The binder, a nanobody, covered a largely polar face of a bacterial DUF7508 domain-containing protein, where two helical stretches rich in acidic and amide side chains lay beside a pair of loops.

Target sequence: MGKMSKKLRATDSNVEKVPNTSGVYILNRGDKSKYVGSAGAGNLQNRIEQQLDEKRGITSFQYRKTGSEKEARALEKKYRDRINPEQKRI

Starting nanobody: EVQLVESGGGLVQPGGSLRLSCAASDYTGKIYNMGWYRQAPGKGREFVAAISRFGNTGYADSVKGRFTISRDNSKNTVYLQMNSLRAEDTAVYYCAALVSGSSGDEYWGQGTQVTVSS

Predicted structure:
Amino acid sequence: MGKMSKKLRATDSNVEKVPNTSGVYILNRGDKSKYVGSAGAGNLQNRIEQQLDEKRGITSFQYRKTGSEKEARALEKKYRDRINPEQKRI
Amino acid sequence: EVQLVESGGGLVQPGGSLRLSCAASDYTGKIYNMGWYRQAPGKGREFVAAISRFGNTGYADSVKGRFTISRDNSKNTVYLQMNSLRAEDTAVYYCAALVSGSSGDEYWGQGTQVTVSS
């Protein structure tokens, strides 16, 4: 199956390379993973772009495409539990 | 706030084609994504197709190869070309957009009916 990408600098050039599928993503400030989220089909790329515009100080991101939104949500929970991010979404 | 207006729905026989349009207006900033969802009676709303600000497309497996989404950047309008239509494509089709400043909420049009029936 897929695996989480390496850290990619938070630039438009790197966002443009993200497939617009379902998936899970991690947003980092420096060496710390700060946020974990997921996106349904057709939304991975745009969700990452929107998050980078709204959140300050994000220096890099990672992603992993999935075959379904259900898989993305399951991975989101797994990564959130393992990484222990600084903030939770409500 | 953003307004999304769909058009192009109608009644068509199996194997036929329709082209849906969705125009976005009254927005500020960027539109990150525009796309189409559909809802048949008694079912949940399901993803059909989407196109990002960068032009990358995504499709549901059930429509891949039959439907094509495209975007006219100059008018912030997206199109859904639907070919080889089947009875199971019958639904209300909704345009949706993710716009900057919306705190992650998508905006939705009122929907346009597509009916595939002999």

Residues were numbered sequentially along each chain, without an antibody numbering scheme. Every structure and outcome here was computed by a prediction model, and none was measured. Each mutant was built on and compared with the reference, the best design up to that point.

## E106F

E106F, in CDR3, was predicted to improve binding. The glutamate had only grazed the target's N43, whereas the phenylalanine packed against it. Removing a negative charge near an acidic surface may also have helped. The mutant became the reference.

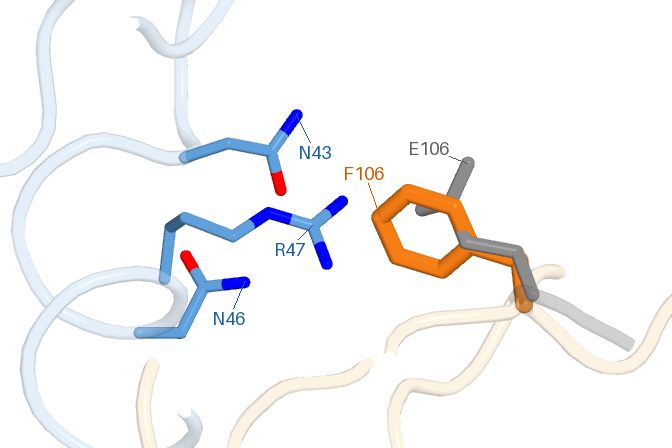
E106F near target N43, N46 and R47, with the old side chain gray, the new one orange and target residues blue. Here and below, any dashes link polar atoms that lie close in one sampled model; the text goes by what most predictions agree on, which may be fewer bonds.

## N56T/L98S

Predicted affinity rose with N56T/L98S, and both substitutions were kept. In CDR2, T56 gave up the asparagine's hydrogen bonds to the backbone of target E16 and V18 but still held Q45. In CDR3, L98 had rested against target N46 and Q50, and serine hydrogen-bonded to both, plausibly a better match for two amides. The backbones of binder N33 and V99 also gained bonds to target N46 and Q50, respectively.

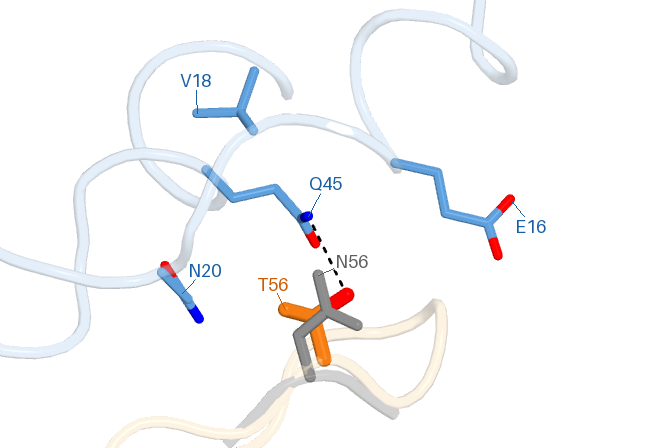
N56T beside target E16, V18, N20 and Q45.

## R53S/G58D

The CDR2 pair R53S/G58D had a positive predicted effect and was carried forward. Serine replaced the arginine's salt bridges to target D12 and E49 with a hydrogen bond to E49, which also gained a salt bridge from binder K30. G58 had scarcely reached target N20, while aspartate packed against N20, T21 and G42 and hydrogen-bonded to the G42 backbone. Binder F106 lost its packing on target N43.

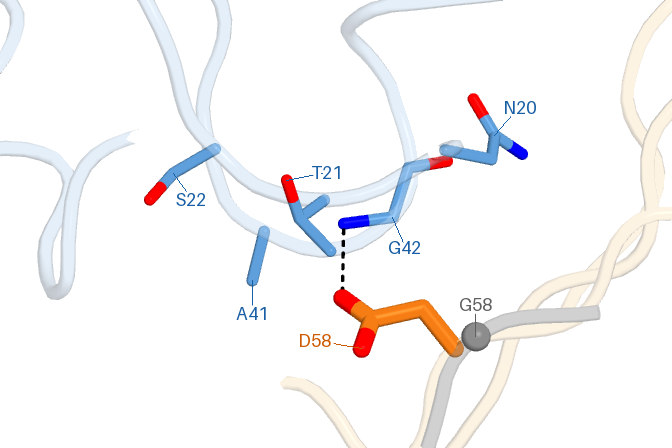
G58D among target N20, T21, S22, A41 and G42.

## F54Y/G104P

With F54Y/G104P, predicted binding was stronger, and this became the reference. The CDR2 tyrosine kept the ring's packing against target V15, E16, Q45 and E49, and its hydroxyl added a hydrogen bond to D12. In CDR3, proline lost the glycine's backbone bond to target Q50 and made no lasting contact. Either the new bond or a stiffer loop could have been responsible.

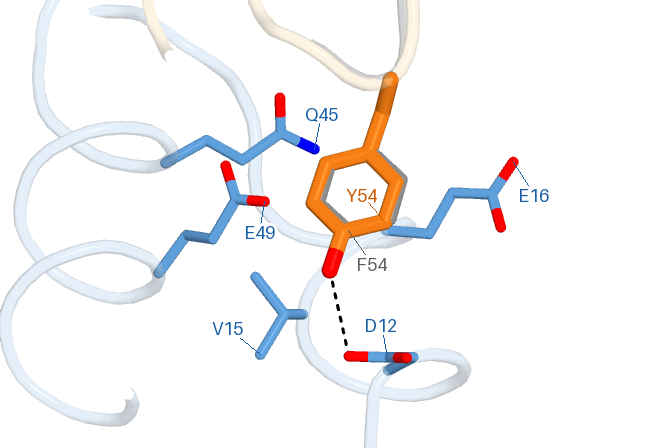
F54Y against target D12, V15, E16, Q45 and E49.

## N33S/G101D

Predicted affinity fell sharply with N33S/G101D, which was discarded. In CDR1, serine still bonded to target G42 and N46 but lost the asparagine's hydrogen bonds to N20 and N43, probably for lack of reach. D101 found no stable partner and put a negative charge where the CDR3 glycine had brushed target E54, a possible further cost.

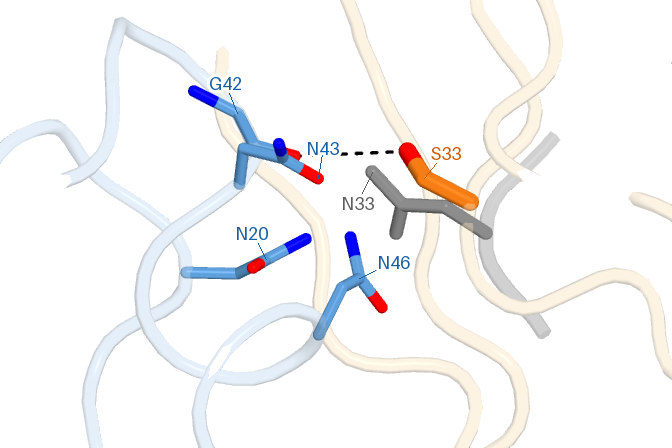
N33S with target N20, G42, N43 and N46.

## Y32F/N33D

Y32F/N33D was predicted to impair binding severely and was dropped. The model could not place this mutant reliably, so its contacts were unknown. Phenylalanine lacks the hydroxyl that bonded to target D53, and aspartate cannot donate hydrogen bonds as the asparagine side chain can. Either loss could have undermined CDR1.

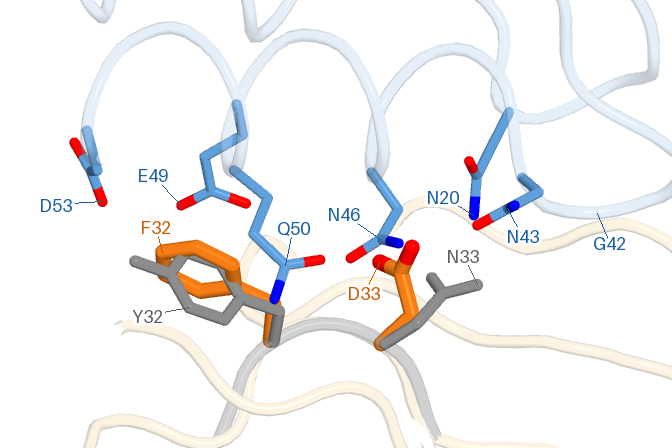
Y32F/N33D laid onto the reference pose, by target N20, G42, N43, N46, E49, Q50 and D53.

## S53L/Y54H

Predicted binding was much weaker for S53L/Y54H, so the reference stood. Leucine could not replace the serine's hydrogen bond to target E49. Histidine bonded to target E16 and E49 but lost the tyrosine's contacts with D12, V15 and Q45, suggesting that the smaller ring covered too little of this patch.

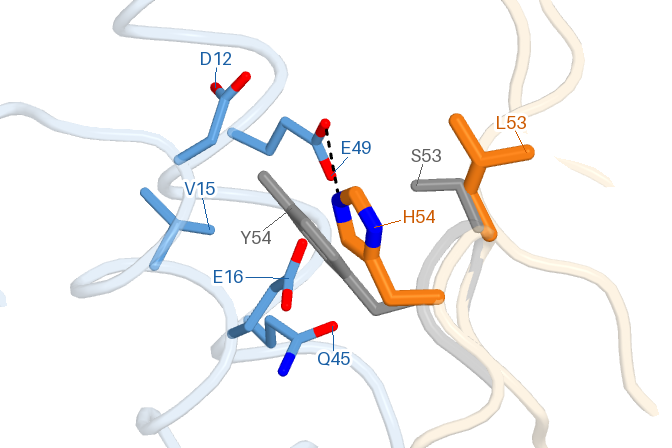
S53L/Y54H facing target D12, V15, E16, Q45 and E49.

## T56S/S98F

T56S/S98F had a strongly negative predicted effect and was not kept. S56 held the hydrogen bond to target Q45 but lost the threonine's packing on N20 and Q45. F98 lay against target Q50 instead of bonding to N46, and the backbone bonds from binder N33 and V99 to those residues disappeared. The bulky ring may have held the loops away.

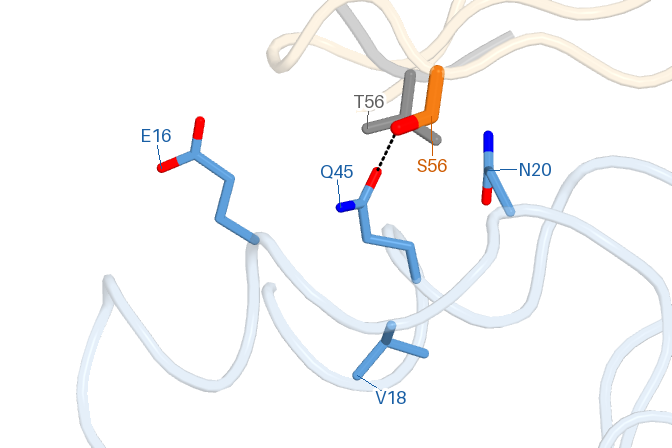
T56S near target E16, V18, N20 and Q45.

## D58G

The reversion D58G lowered predicted affinity greatly and was rejected. Glycine lost the packing on target N20, T21 and G42 and the hydrogen bond to the G42 backbone. As a lone substitution, it showed that D58 mattered in this reference, probably by bridging the two target loops.

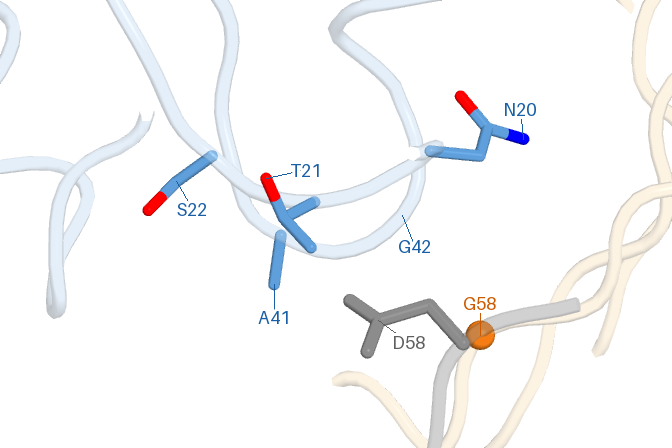
D58G beside target N20, T21, S22, A41 and G42.

## F106L

F106L left predicted binding essentially unchanged, and the reference kept its phenylalanine. By then the ring only skimmed target N43, and leucine made no persistent contact. The earlier gain at this position may therefore have owed more to losing glutamate than to adding a ring.

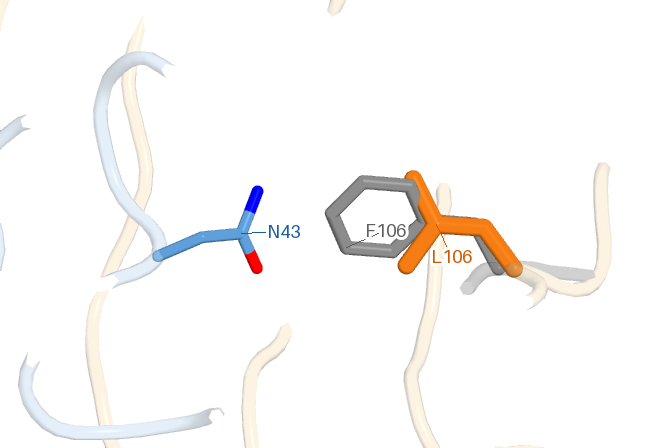
F106L next to target N43.

## Y32K/F106L

Predicted affinity dropped steeply with Y32K/F106L, which was set aside. No trustworthy pose emerged. Since F106L alone had been neutral, Y32K was the likely cause. Lysine might seem suited to target E49 and D53, but it removed a ring that packed against both and against Q50.

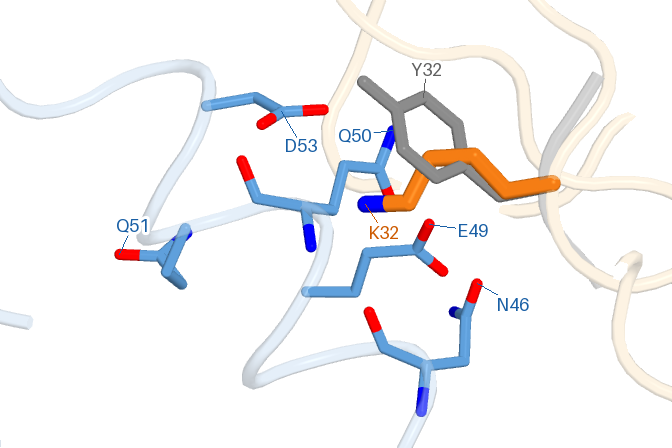
Y32K laid onto the reference pose, among target N46, E49, Q50, Q51 and D53.

## Y54F/S102P

For Y54F/S102P the predicted effect was negative, and neither substitution was retained. Phenylalanine covered the same target patch but lost the hydrogen bond to D12, consistent with a useful role for the hydroxyl. S102 had barely reached target Q50 and E54, though proline there could also have altered the shape of CDR3.

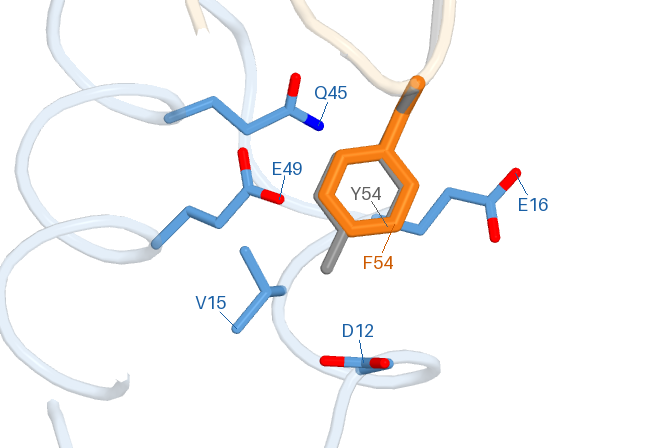
Y54F against target D12, V15, E16, Q45 and E49.

## Y32W/Y54Q

Y32W/Y54Q was predicted to impair binding heavily and went no further. Its pose was too uncertain to read contacts from. Tryptophan may have fitted poorly over target E49, Q50 and D53, and glutamine offered no ring for the patch around V15, but the two effects could not be separated.

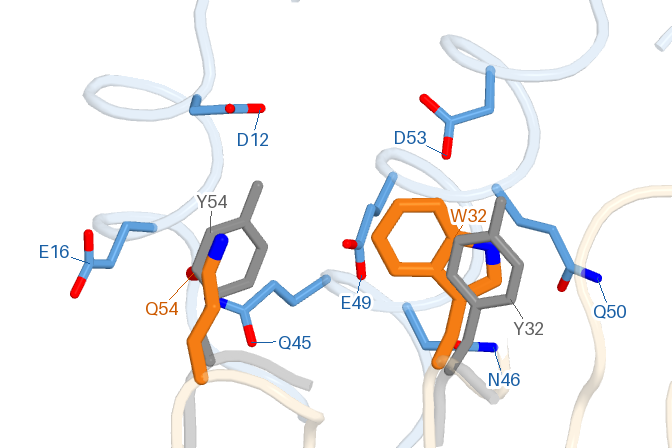
Y32W/Y54Q laid onto the reference pose, with target D12, E16, Q45, N46, E49, Q50 and D53.

## S53R/S98D

Predicted binding was far weaker with S53R/S98D, and the reference stayed. R53 regained its salt bridge to target E49 while binder K30 lost its own, as though the two competed. D98 hydrogen-bonded to target N46 and Q50, but binder V99 lost its backbone bond to Q50. Extra negative charge near the acidic helix may have outweighed the new bonding.

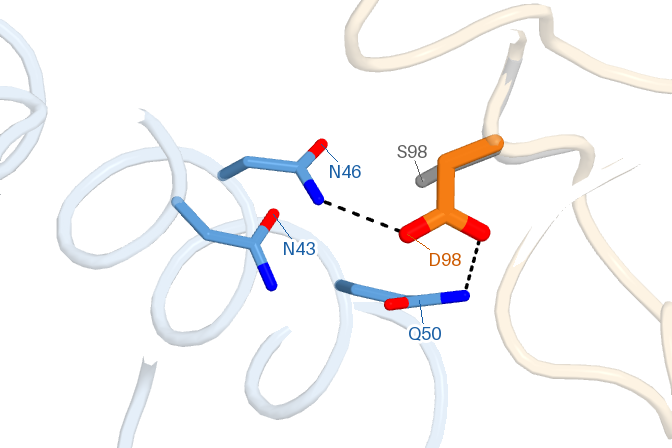
S98D by target N43, N46 and Q50.

## Y54W/S98T

A large fall in predicted affinity followed Y54W/S98T, which was discarded. Tryptophan bonded to target E49 instead of D12 and no longer packed on V15 or Q45. Threonine lost the serine's hydrogen bond to target N46, perhaps because its extra methyl group turned the hydroxyl away.

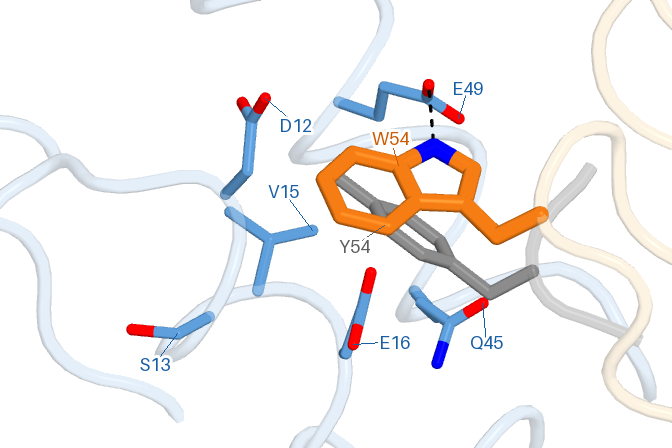
Y54W near target D12, S13, V15, E16, Q45 and E49.

## Y32L/S102N

Y32L/S102N weakened predicted binding and was not adopted. Leucine still packed against target E49 and Q50 but lost both packing and hydrogen bonding with D53. N102, like the serine before it, hardly met the target, so the lost D53 contact seemed the likelier explanation.

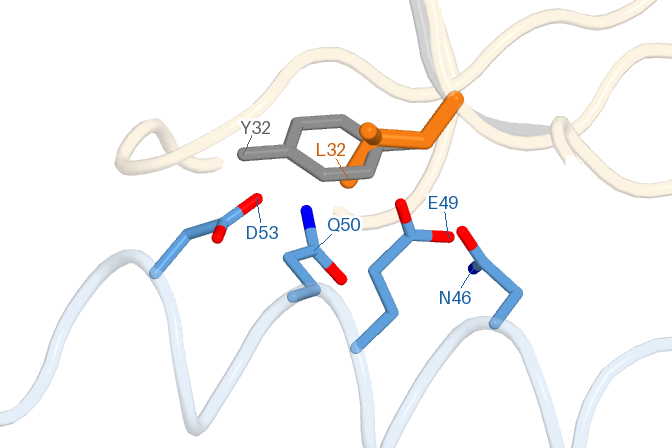
Y32L with target N46, E49, Q50 and D53.

## Y54R/T56S

The predicted effect of Y54R/T56S was strongly negative, leaving the reference in place. Arginine formed salt bridges with target D12, E16 and E49 but gave up V15 and Q45. S56 also let go of target Q45, making only a backbone bond to N20. Exposed salt bridges often gain little against water, and these apparently did not repay the lost packing.

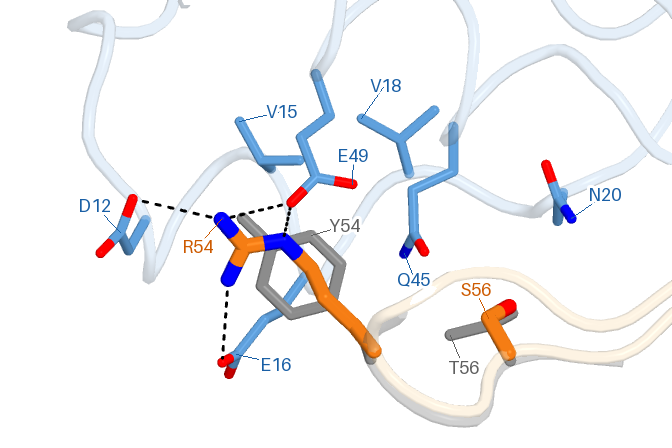
Y54R/T56S facing target D12, V15, E16, V18, N20, Q45 and E49.

## S53Q/D58F

S53Q/D58F was predicted to impair binding greatly and was dropped. Glutamine lost the hydrogen bond to target E49. F58 packed against target N20, T21, A41 and G42 but could not bond to the G42 backbone. Binder Y54 also lost target D12 and V15 and bonded to E49, hinting that CDR2 had shifted.

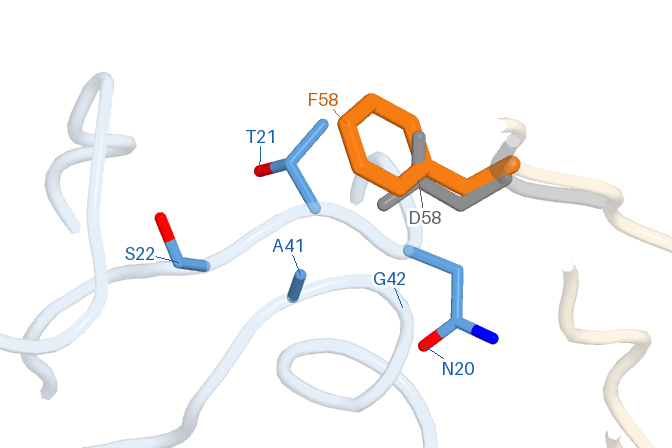
D58F among target N20, T21, S22, A41 and G42.

## The final design and the target's preferences

The best design carried R53S/F54Y/N56T/G58D/L98S/G104P/E106F. Its predicted binding was much stronger than that of the starting nanobody, and its interface was modelled with confidence.

Final nanobody: EVQLVESGGGLVQPGGSLRLSCAASDYTGKIYNMGWYRQAPGKGREFVAAISSYGTTDYADSVKGRFTISRDNSKNTVYLQMNSLRAEDTAVYYCAASVSGSSPDFYWGQGTQVTVSS

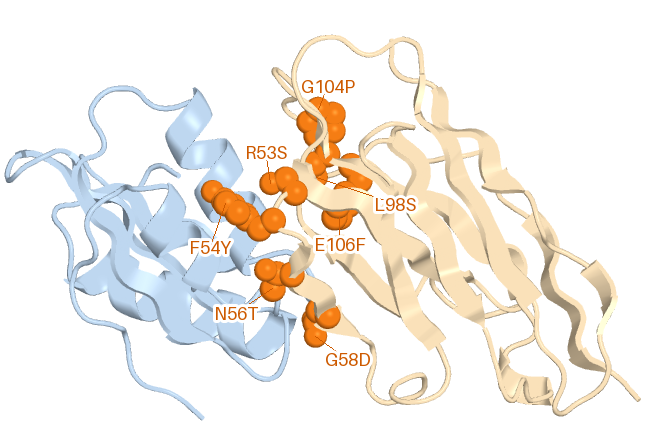
The final complex, with the target pale blue, the binder pale orange and side chains that differ from the start as orange spheres.

The predictions favored tyrosines at binder positions 32 and 54, each laying a ring on a helix and bonding to a target aspartate, D53 and D12 respectively. Between them they favored compact polar side chains: N33 for target N20, G42, N43 and N46, S53 for E49, T56 for Q45, D58 for the loops at N20 and G42, and S98 for N46. Binder K30 paired with target E49, S52 bonded to Q45, and F47 and A50 packed around G42, although none of these was varied. Position 106 accepted leucine as readily as phenylalanine.

The predictions argued against replacing either tyrosine or N33, enlarging S53 or S98, trimming T56, and giving up D58. Charge matching alone was a poor guide, since mutants with lysine at 32 or arginine at 53 or 54 were predicted to bind far more weakly despite the acidic surface. Most substitutions came in pairs, so among these preferences only the value of D58 and the tolerance at 106 rested on single changes.